# Engineering a nanobody against UPF0102 protein DES45_104417

The target is UPF0102 protein DES45_104417 from Hyphomicrobiales.

Target sequence: MRNALERRRATFLRGLGAERVALLFLLMKGYRPLARRYAAAGGEIDLIVMRGDTIAFVEVKARGLMDDALAAITPAKRRRFSRAARAWLSRHPWAATKTWRADAVFVAPRRWPRHLPAAFELEMS

Starting nanobody, numbered sequentially along the chain: QVQLVESGGGLVQAGGSLRLSCAASESISNFLLMGWFRQAPGPEREFVATIWLSNGNTYYRNSVKGRFTISRDNAKNTVYLQMNNMKPEDTAVYYCAAVHKSITSRIIKLDYWGQGTQVTVSS

Predicted starting complex, target first:
Amino acid sequence: MRNALERRRATFLRGLGAERVALLFLLMKGYRPLARRYAAAGGEIDLIVMRGDTIAFVEVKARGLMDDALAAITPAKRRRFSRAARAWLSRHPWAATKTWRADAVFVAPRRWPRHLPAAFELEMS
Amino acid sequence: QVQLVESGGGLVQAGGSLRLSCAASESISNFLLMGWFRQAPGPEREFVATIWLSNGNTYYRNSVKGRFTISRDNAKNTVYLQMNNMKPEDTAVYYCAAVHKSITSRIIKLDYWGQGTQVTVSS
């Protein structure tokens, strides 16, 4: 049985899109936003964020099970995601000295988001 | 292993010009990105200029725009930095760096760096 606080959190989170929930969670972890819904080169990245020396290109998955959500990040999706990341990097030359990472954030009803750093490979070919 | 070797550094008077070269041990068409970075006394290297080798797009630090030009010669596997109208503030060790085109990794950063070449601009 969930307590009243957890039900209030679940209701609040249902009123927000998964991407907004993920961003709020990353902000709580000290990340700063650089871009949202960045689209380029035939791909899209849900969030681009930075903390310290790391730039994270983030895929947000609104699924119940993390293993299923990771499997949904197909090779074709990774290639499109990577093309968009490359496009963003080419337009932000200051980022050349930073570490680049592809992350996932999993958002599910009635649960806190889960952030998986370096969740999949960036393919820069 | 990829090697990057810088050359062309030295002493120049303010207002003068200098051309740096970065020779790669393999075809520069194998790189996603090459660029020039510099470090004056202090802990931080700062971006100077980059070139994206698939499309030739170039980007410059604001303080060097119009004065510095990054270019490439694919036949010589070399990237250049032409530095004109130099100022004492340009004094630094200049480094060439690269990211390989075929990189597939969970974490990516500039992995190939030269050893640096000193550039000194006297007033």

All structures and binding effects described here are computed predictions, not experimental measurements.

## CDR3 and CDR2 across the target's strands and helices

Trial 1 introduces V99R, R106D, I107F and L110D into the binder's CDR3. V99 grazes target W100, R106 hydrogen-bonds to the target backbone at A118 and A119, I107 rests on target R101, and L110 meets target A96. Carrying these mutations, the nanobody is predicted to be a far weaker binder than the starting design, which remains the incumbent. No reliable pose emerges. Placing charges at nonpolar contacts may contribute, as may reversing the charge at 106.

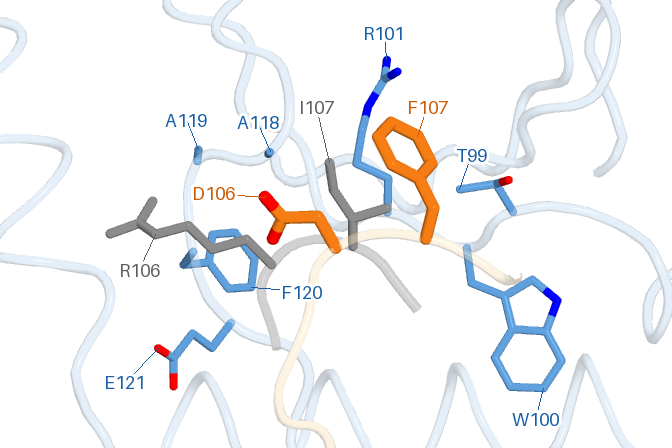
R106D and I107F laid onto the incumbent's pose near target R101, A118 and E121, with old side chains gray, new ones orange and target residues blue. In every panel, a dashed line is a polar contact in that particular model; the description keeps to bonds found in a majority of the models.

Trial 2 combines Y59R, K101Y, I103W and L110N. Y59 lies against target S90, R91 and P93, K101 brushes the target's C-terminus, I103 pairs with the backbone of target M124, and L110 touches target A96. In this variant, predicted recognition of the target is far poorer. The complex cannot be modelled confidently, so contacts cannot identify the cause.

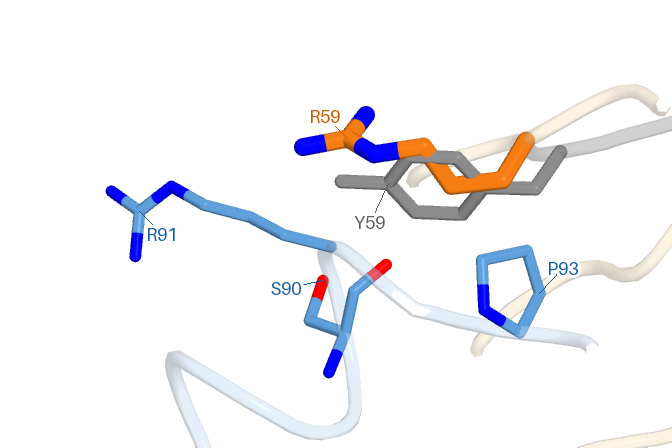
Y59R beside target S90, R91 and P93.

Trial 3 makes I107T and L110A, replacing side chains that touch target R101 and A96, respectively. In essence, the pair pushes predicted binding sharply downward. No dependable pose results. Both side chains shrink, so lost hydrophobic packing is a plausible cause.

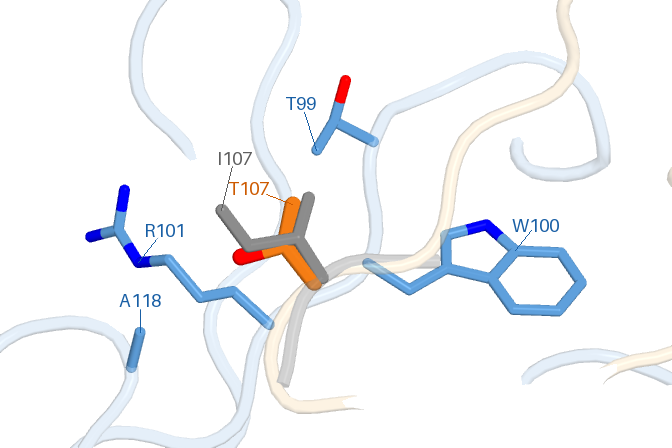
I107T near target T99, W100 and R101.

Trial 4 combines Y59Q, K101R, I107L and K109R. Y59 hydrogen-bonds to the backbone of target S90 and I107 contacts target R101, while binder K101 skims target M124 and S125, and K109 skims target K98 and T99. The set is predicted to improve binding, and it becomes the incumbent. Q59 touches target S90 and P93, binder R101 settles against target S125, and L107 and R109 both pack against target T99. Binder N55 gains a hydrogen bond to target R86, although I103 loses its backbone bond. The longer arginines may reach surface that the lysines only approach.

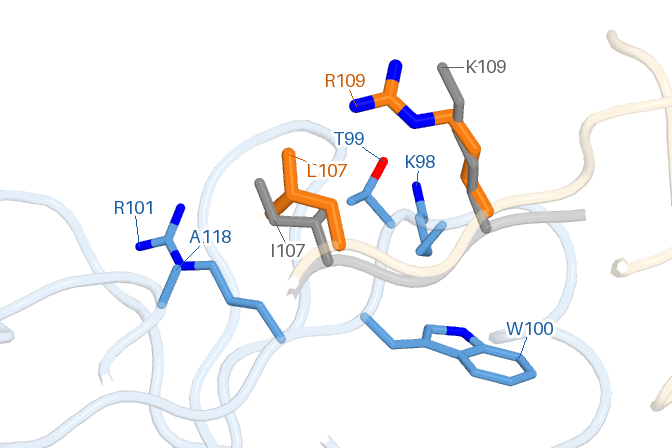
I107L and K109R alongside target K98 through R101.

Trial 5 makes R106G and L110A. R106 bonds to the target backbone and lies along the loop from A118 to E121, while L110 covers target A96 and T97. Predicted binding with this pair worsens greatly, and the binder has no convincing placement. Both truncations remove contacting atoms, so either could be responsible.

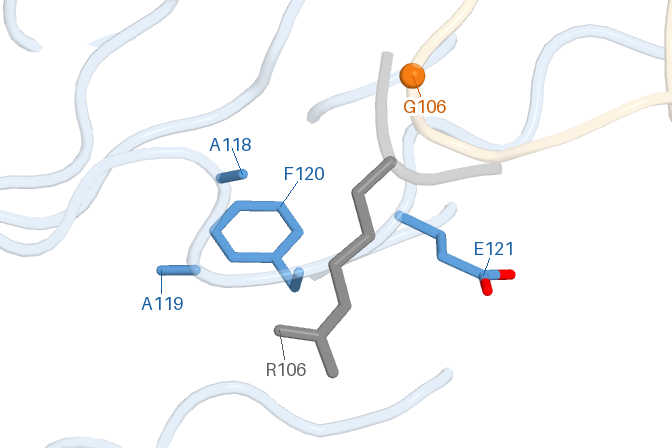
R106G laid onto the incumbent's pose beside target A118 through E121.

Trial 6 is the reversion Q59Y, where glutamine touches target S90 and P93. Carrying Q59Y, the nanobody is expected to be a weaker binder than the incumbent. Tyrosine touches the same residues without recovering its original hydrogen bond. Binder W52 gains contact with target S90, but N55 loses its bond to target R86. The bulkier ring may seat CDR2 less favorably.

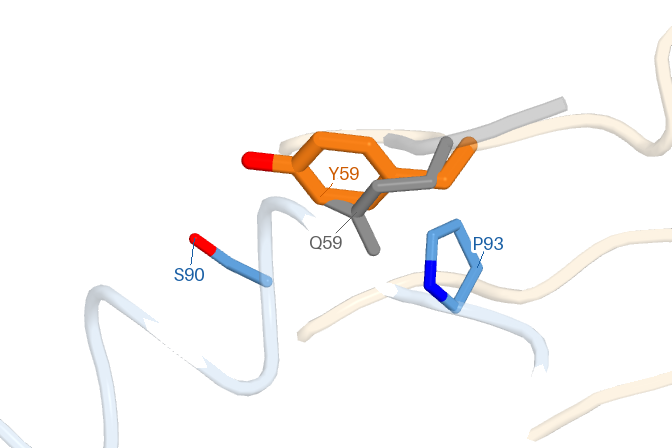
Q59Y next to target S90 and P93.

Trial 7 combines Q59Y, R101A, L107A and I108G. Binder Q59 meets target S90 and P93, binder R101 meets target S125, and L107 spans target T99 and R101. I108 pairs with the backbone of target W100 and nestles against W100 and L122. In this variant, modelled recognition is far poorer. No trustworthy pose remains, plausibly because CDR3 loses so much packing surface.

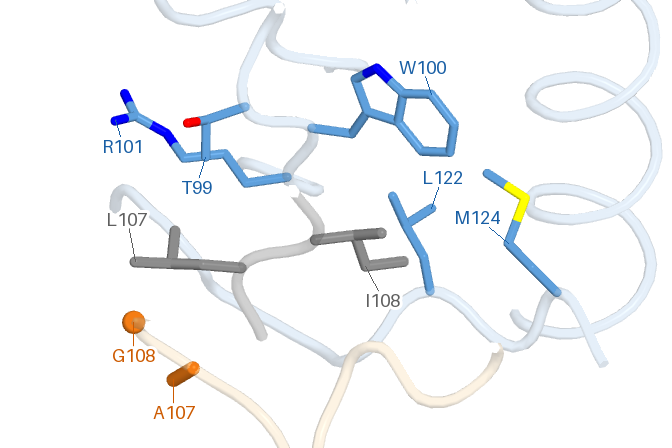
I108G and L107A laid onto the incumbent's pose near target W100, R101 and L122.

Trial 8 makes S54G, S105A, R106Q and L107M. S54 hydrogen-bonds to target R86, S105 grazes target E121, R106 holds the target's A118 loop, and L107 covers target T99 and R101. Overall, the set drives expected binding steeply downward. The pose is uncertain, but losing the hydroxyl at 54 and the guanidinium at 106 could cost hydrogen bonds.

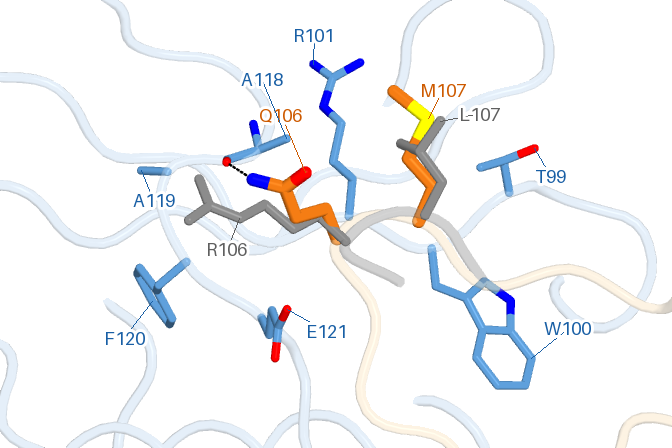
R106Q and L107M near target T99 through R101 and A118 through E121.

## Around target W100 and P93

Trial 9 makes V99L, where the binder's valine rests against target W100. V99L is predicted to improve binding, and it is carried forward. Leucine keeps that contact, binder F47 gains target W94, and I103 regains its backbone bond to target M124. Meanwhile, binder L33 and W52 leave target W100, and N55 loses its bond to target R86. The longer side chain may let the whole interface settle differently around the indole ring.

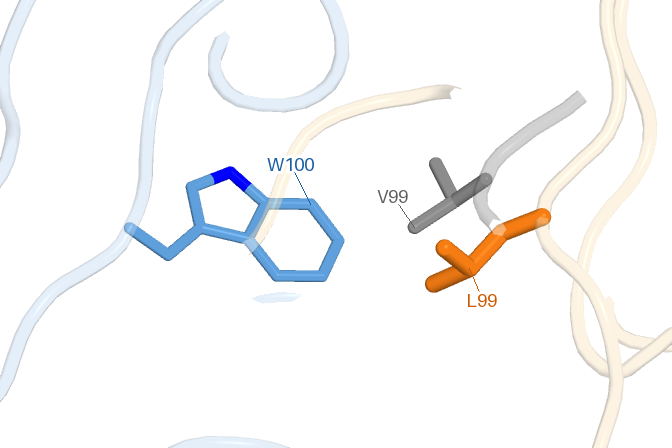
V99L against target W100.

Trial 10 makes Q59V, replacing a glutamine that touches target P93. Computed binding with Q59V worsens greatly. Valine still touches P93, so the contacts do not explain the result. Since tyrosine also fares worse, the site may prefer a slender, flexible polar side chain.

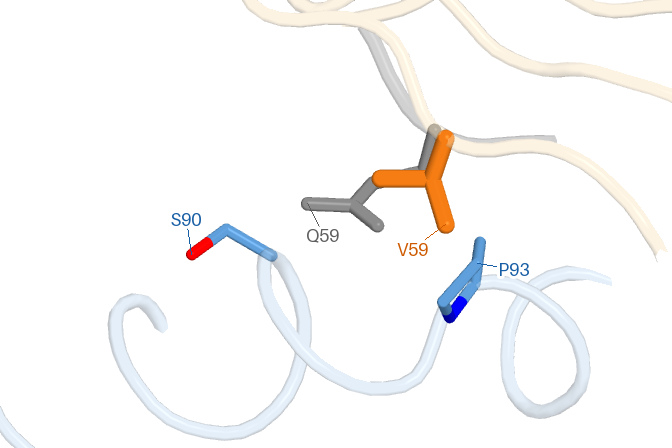
Q59V beside target S90 and P93.

Trial 11 combines W52L, S102T, L107Y and I108Y. W52 lies across target R86, L89 and S90, and S102 pairs with the backbone of target M124. L107 contacts target T99 and R101, and I108 contacts target W100 and L122. Carrying these mutations, the nanobody is expected to bind far more weakly than the incumbent. No reliable complex is modelled. The tyrosines might crowd the target strand, while leucine might cover too little of the helix.

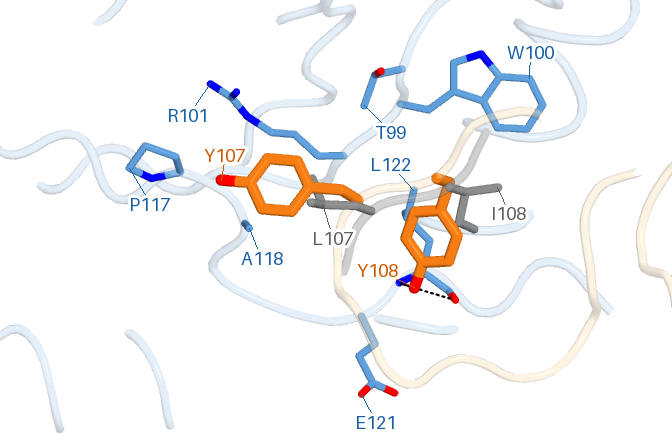
I108Y and L107Y near target W100, R101, A118 and L122.

## The target's C-terminal strand

Trial 12 makes I103L, where isoleucine both packs against target M124 and bonds to its backbone. In the I103L variant, predicted recognition is far poorer. Leucine only grazes target L122 and M124, and the backbone bond disappears. These side chains are isomers, which points to shape: branching at the β-carbon favors an extended backbone and may support strand pairing.

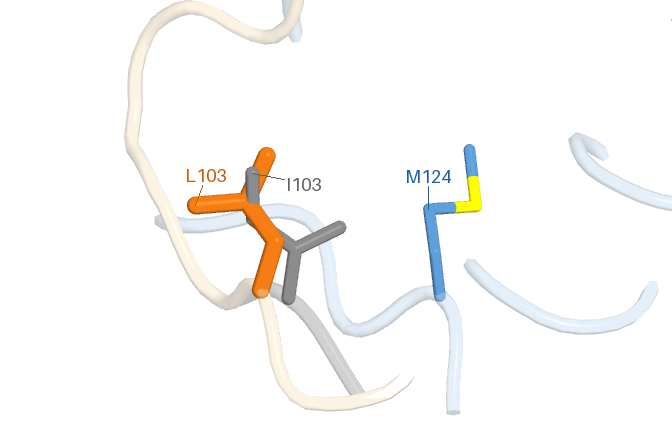
I103L next to target M124.

Trial 13 makes S102P and I103V, at residues that each bond to the backbone of target M124. In essence, the pair pushes predicted binding strongly upward, and it becomes the incumbent. P102 gives up its bond and rests on target S125, while V103 retains both the bond and the packing. Binder R109 loses a salt bridge with target D53. Proline may stiffen the loop in a useful shape while valine preserves β-branching, but neither mutation can be credited alone.

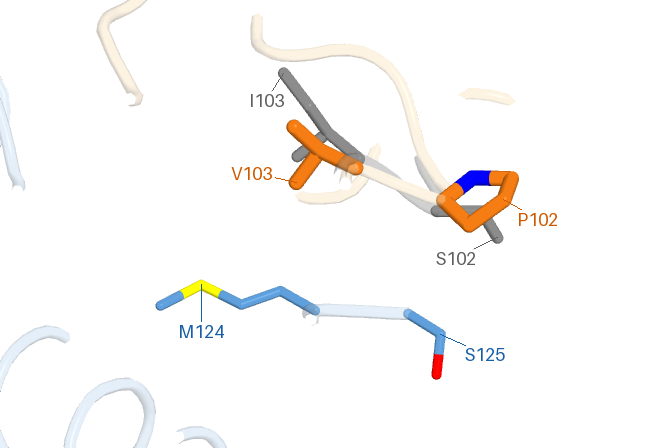
I103V and S102P beside target M124 and S125.

## The target's W100 strand and preceding helices

Trial 14 makes R109M, where arginine only lightly contacts target K98 and T99. R109M is predicted to impair binding severely, and no credible pose is found. Such slight contacts do not explain the loss. The charge may matter, given the earlier salt bridge and the starting design's lysine here.

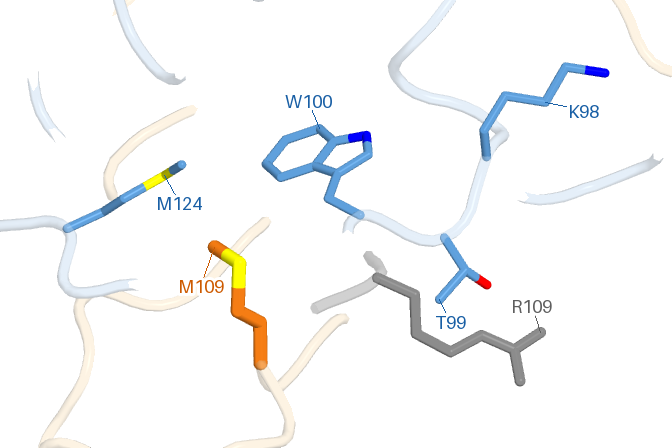
R109M laid onto the incumbent's pose near target K98, T99 and W100.

Trial 15 makes I108G alone, where isoleucine touches target W100 and L122 and pairs with the W100 backbone. Predicted binding with I108G worsens greatly, leaving no dependable pose. Glycine can still form backbone bonds, so the likely losses are hydrophobic packing and the restraint that keeps this segment extended.

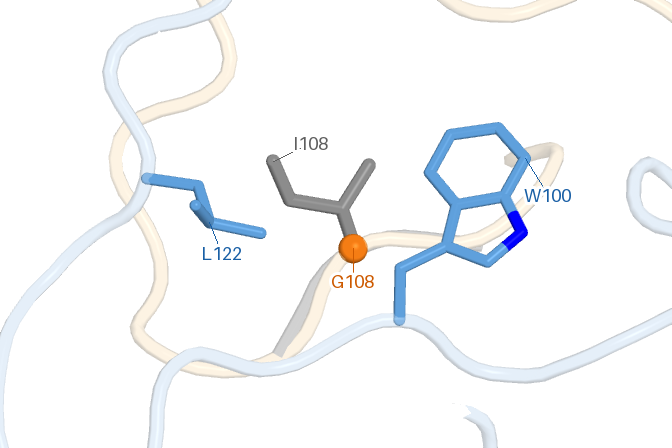
I108G beside target W100 and L122.

Trial 16 combines W52L, V103I, T104N and R109H. W52 covers target R86, L89 and S90, V103 pairs with target M124, T104 touches target E121 and E123, and R109 brushes target K98 and T99. Carrying this set, the nanobody is predicted to be a far weaker binder than the incumbent. Its placement is uncertain. A smaller side chain at 52 and the likely loss of charge at 109 are possible causes.

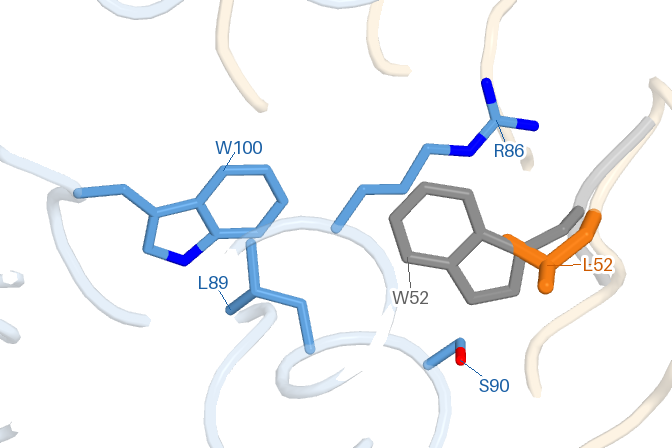
W52L laid onto the incumbent's pose near target R86, L89 and S90.

## The whole interface

The best design comes from trial 13. It carries Y59Q, V99L, K101R, S102P, I103V, I107L and K109R, and is predicted to bind far better than the start, with a confidently modelled interface.

Final sequence: QVQLVESGGGLVQAGGSLRLSCAASESISNFLLMGWFRQAPGPEREFVATIWLSNGNTQYRNSVKGRFTISRDNAKNTVYLQMNNMKPEDTAVYYCAALHRPVTSRLIRLDYWGQGTQVTVSS

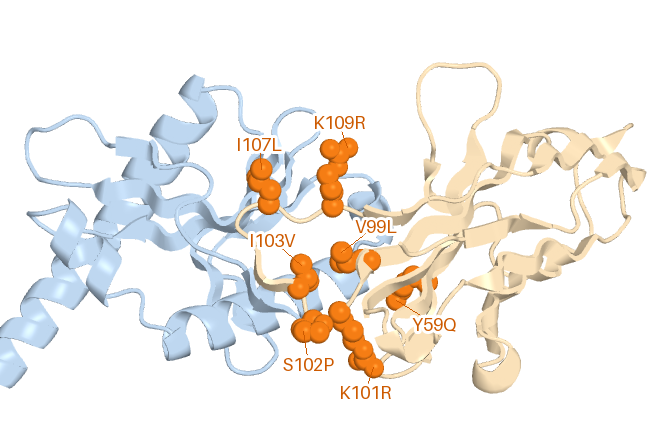
The final complex, with the target pale blue, the binder pale orange and side chains that differ from the start as orange spheres.

The predictions favor a CDR3 whose backbone pairs with target M124, L122 and W100 through binder positions 103, 105 and 108. They favor closely fitting aliphatic side chains around those bonds: leucine at 99, isoleucine at 108, and a β-branched residue at 103, best as valine together with proline at 102. They also prefer glutamine over tyrosine or valine at 59, and arginine over methionine at 109.

Binder W52, R106, L107 and L110 appear worth keeping, for aromatic cover of the helix, hydrogen bonds to the target loop and hydrophobic packing, although each is changed only alongside other mutations. The predictions argue against leucine at 103, glycine at 108, and combinations that strip CDR3's aliphatic contacts or replace them with charged or bulky aromatic groups.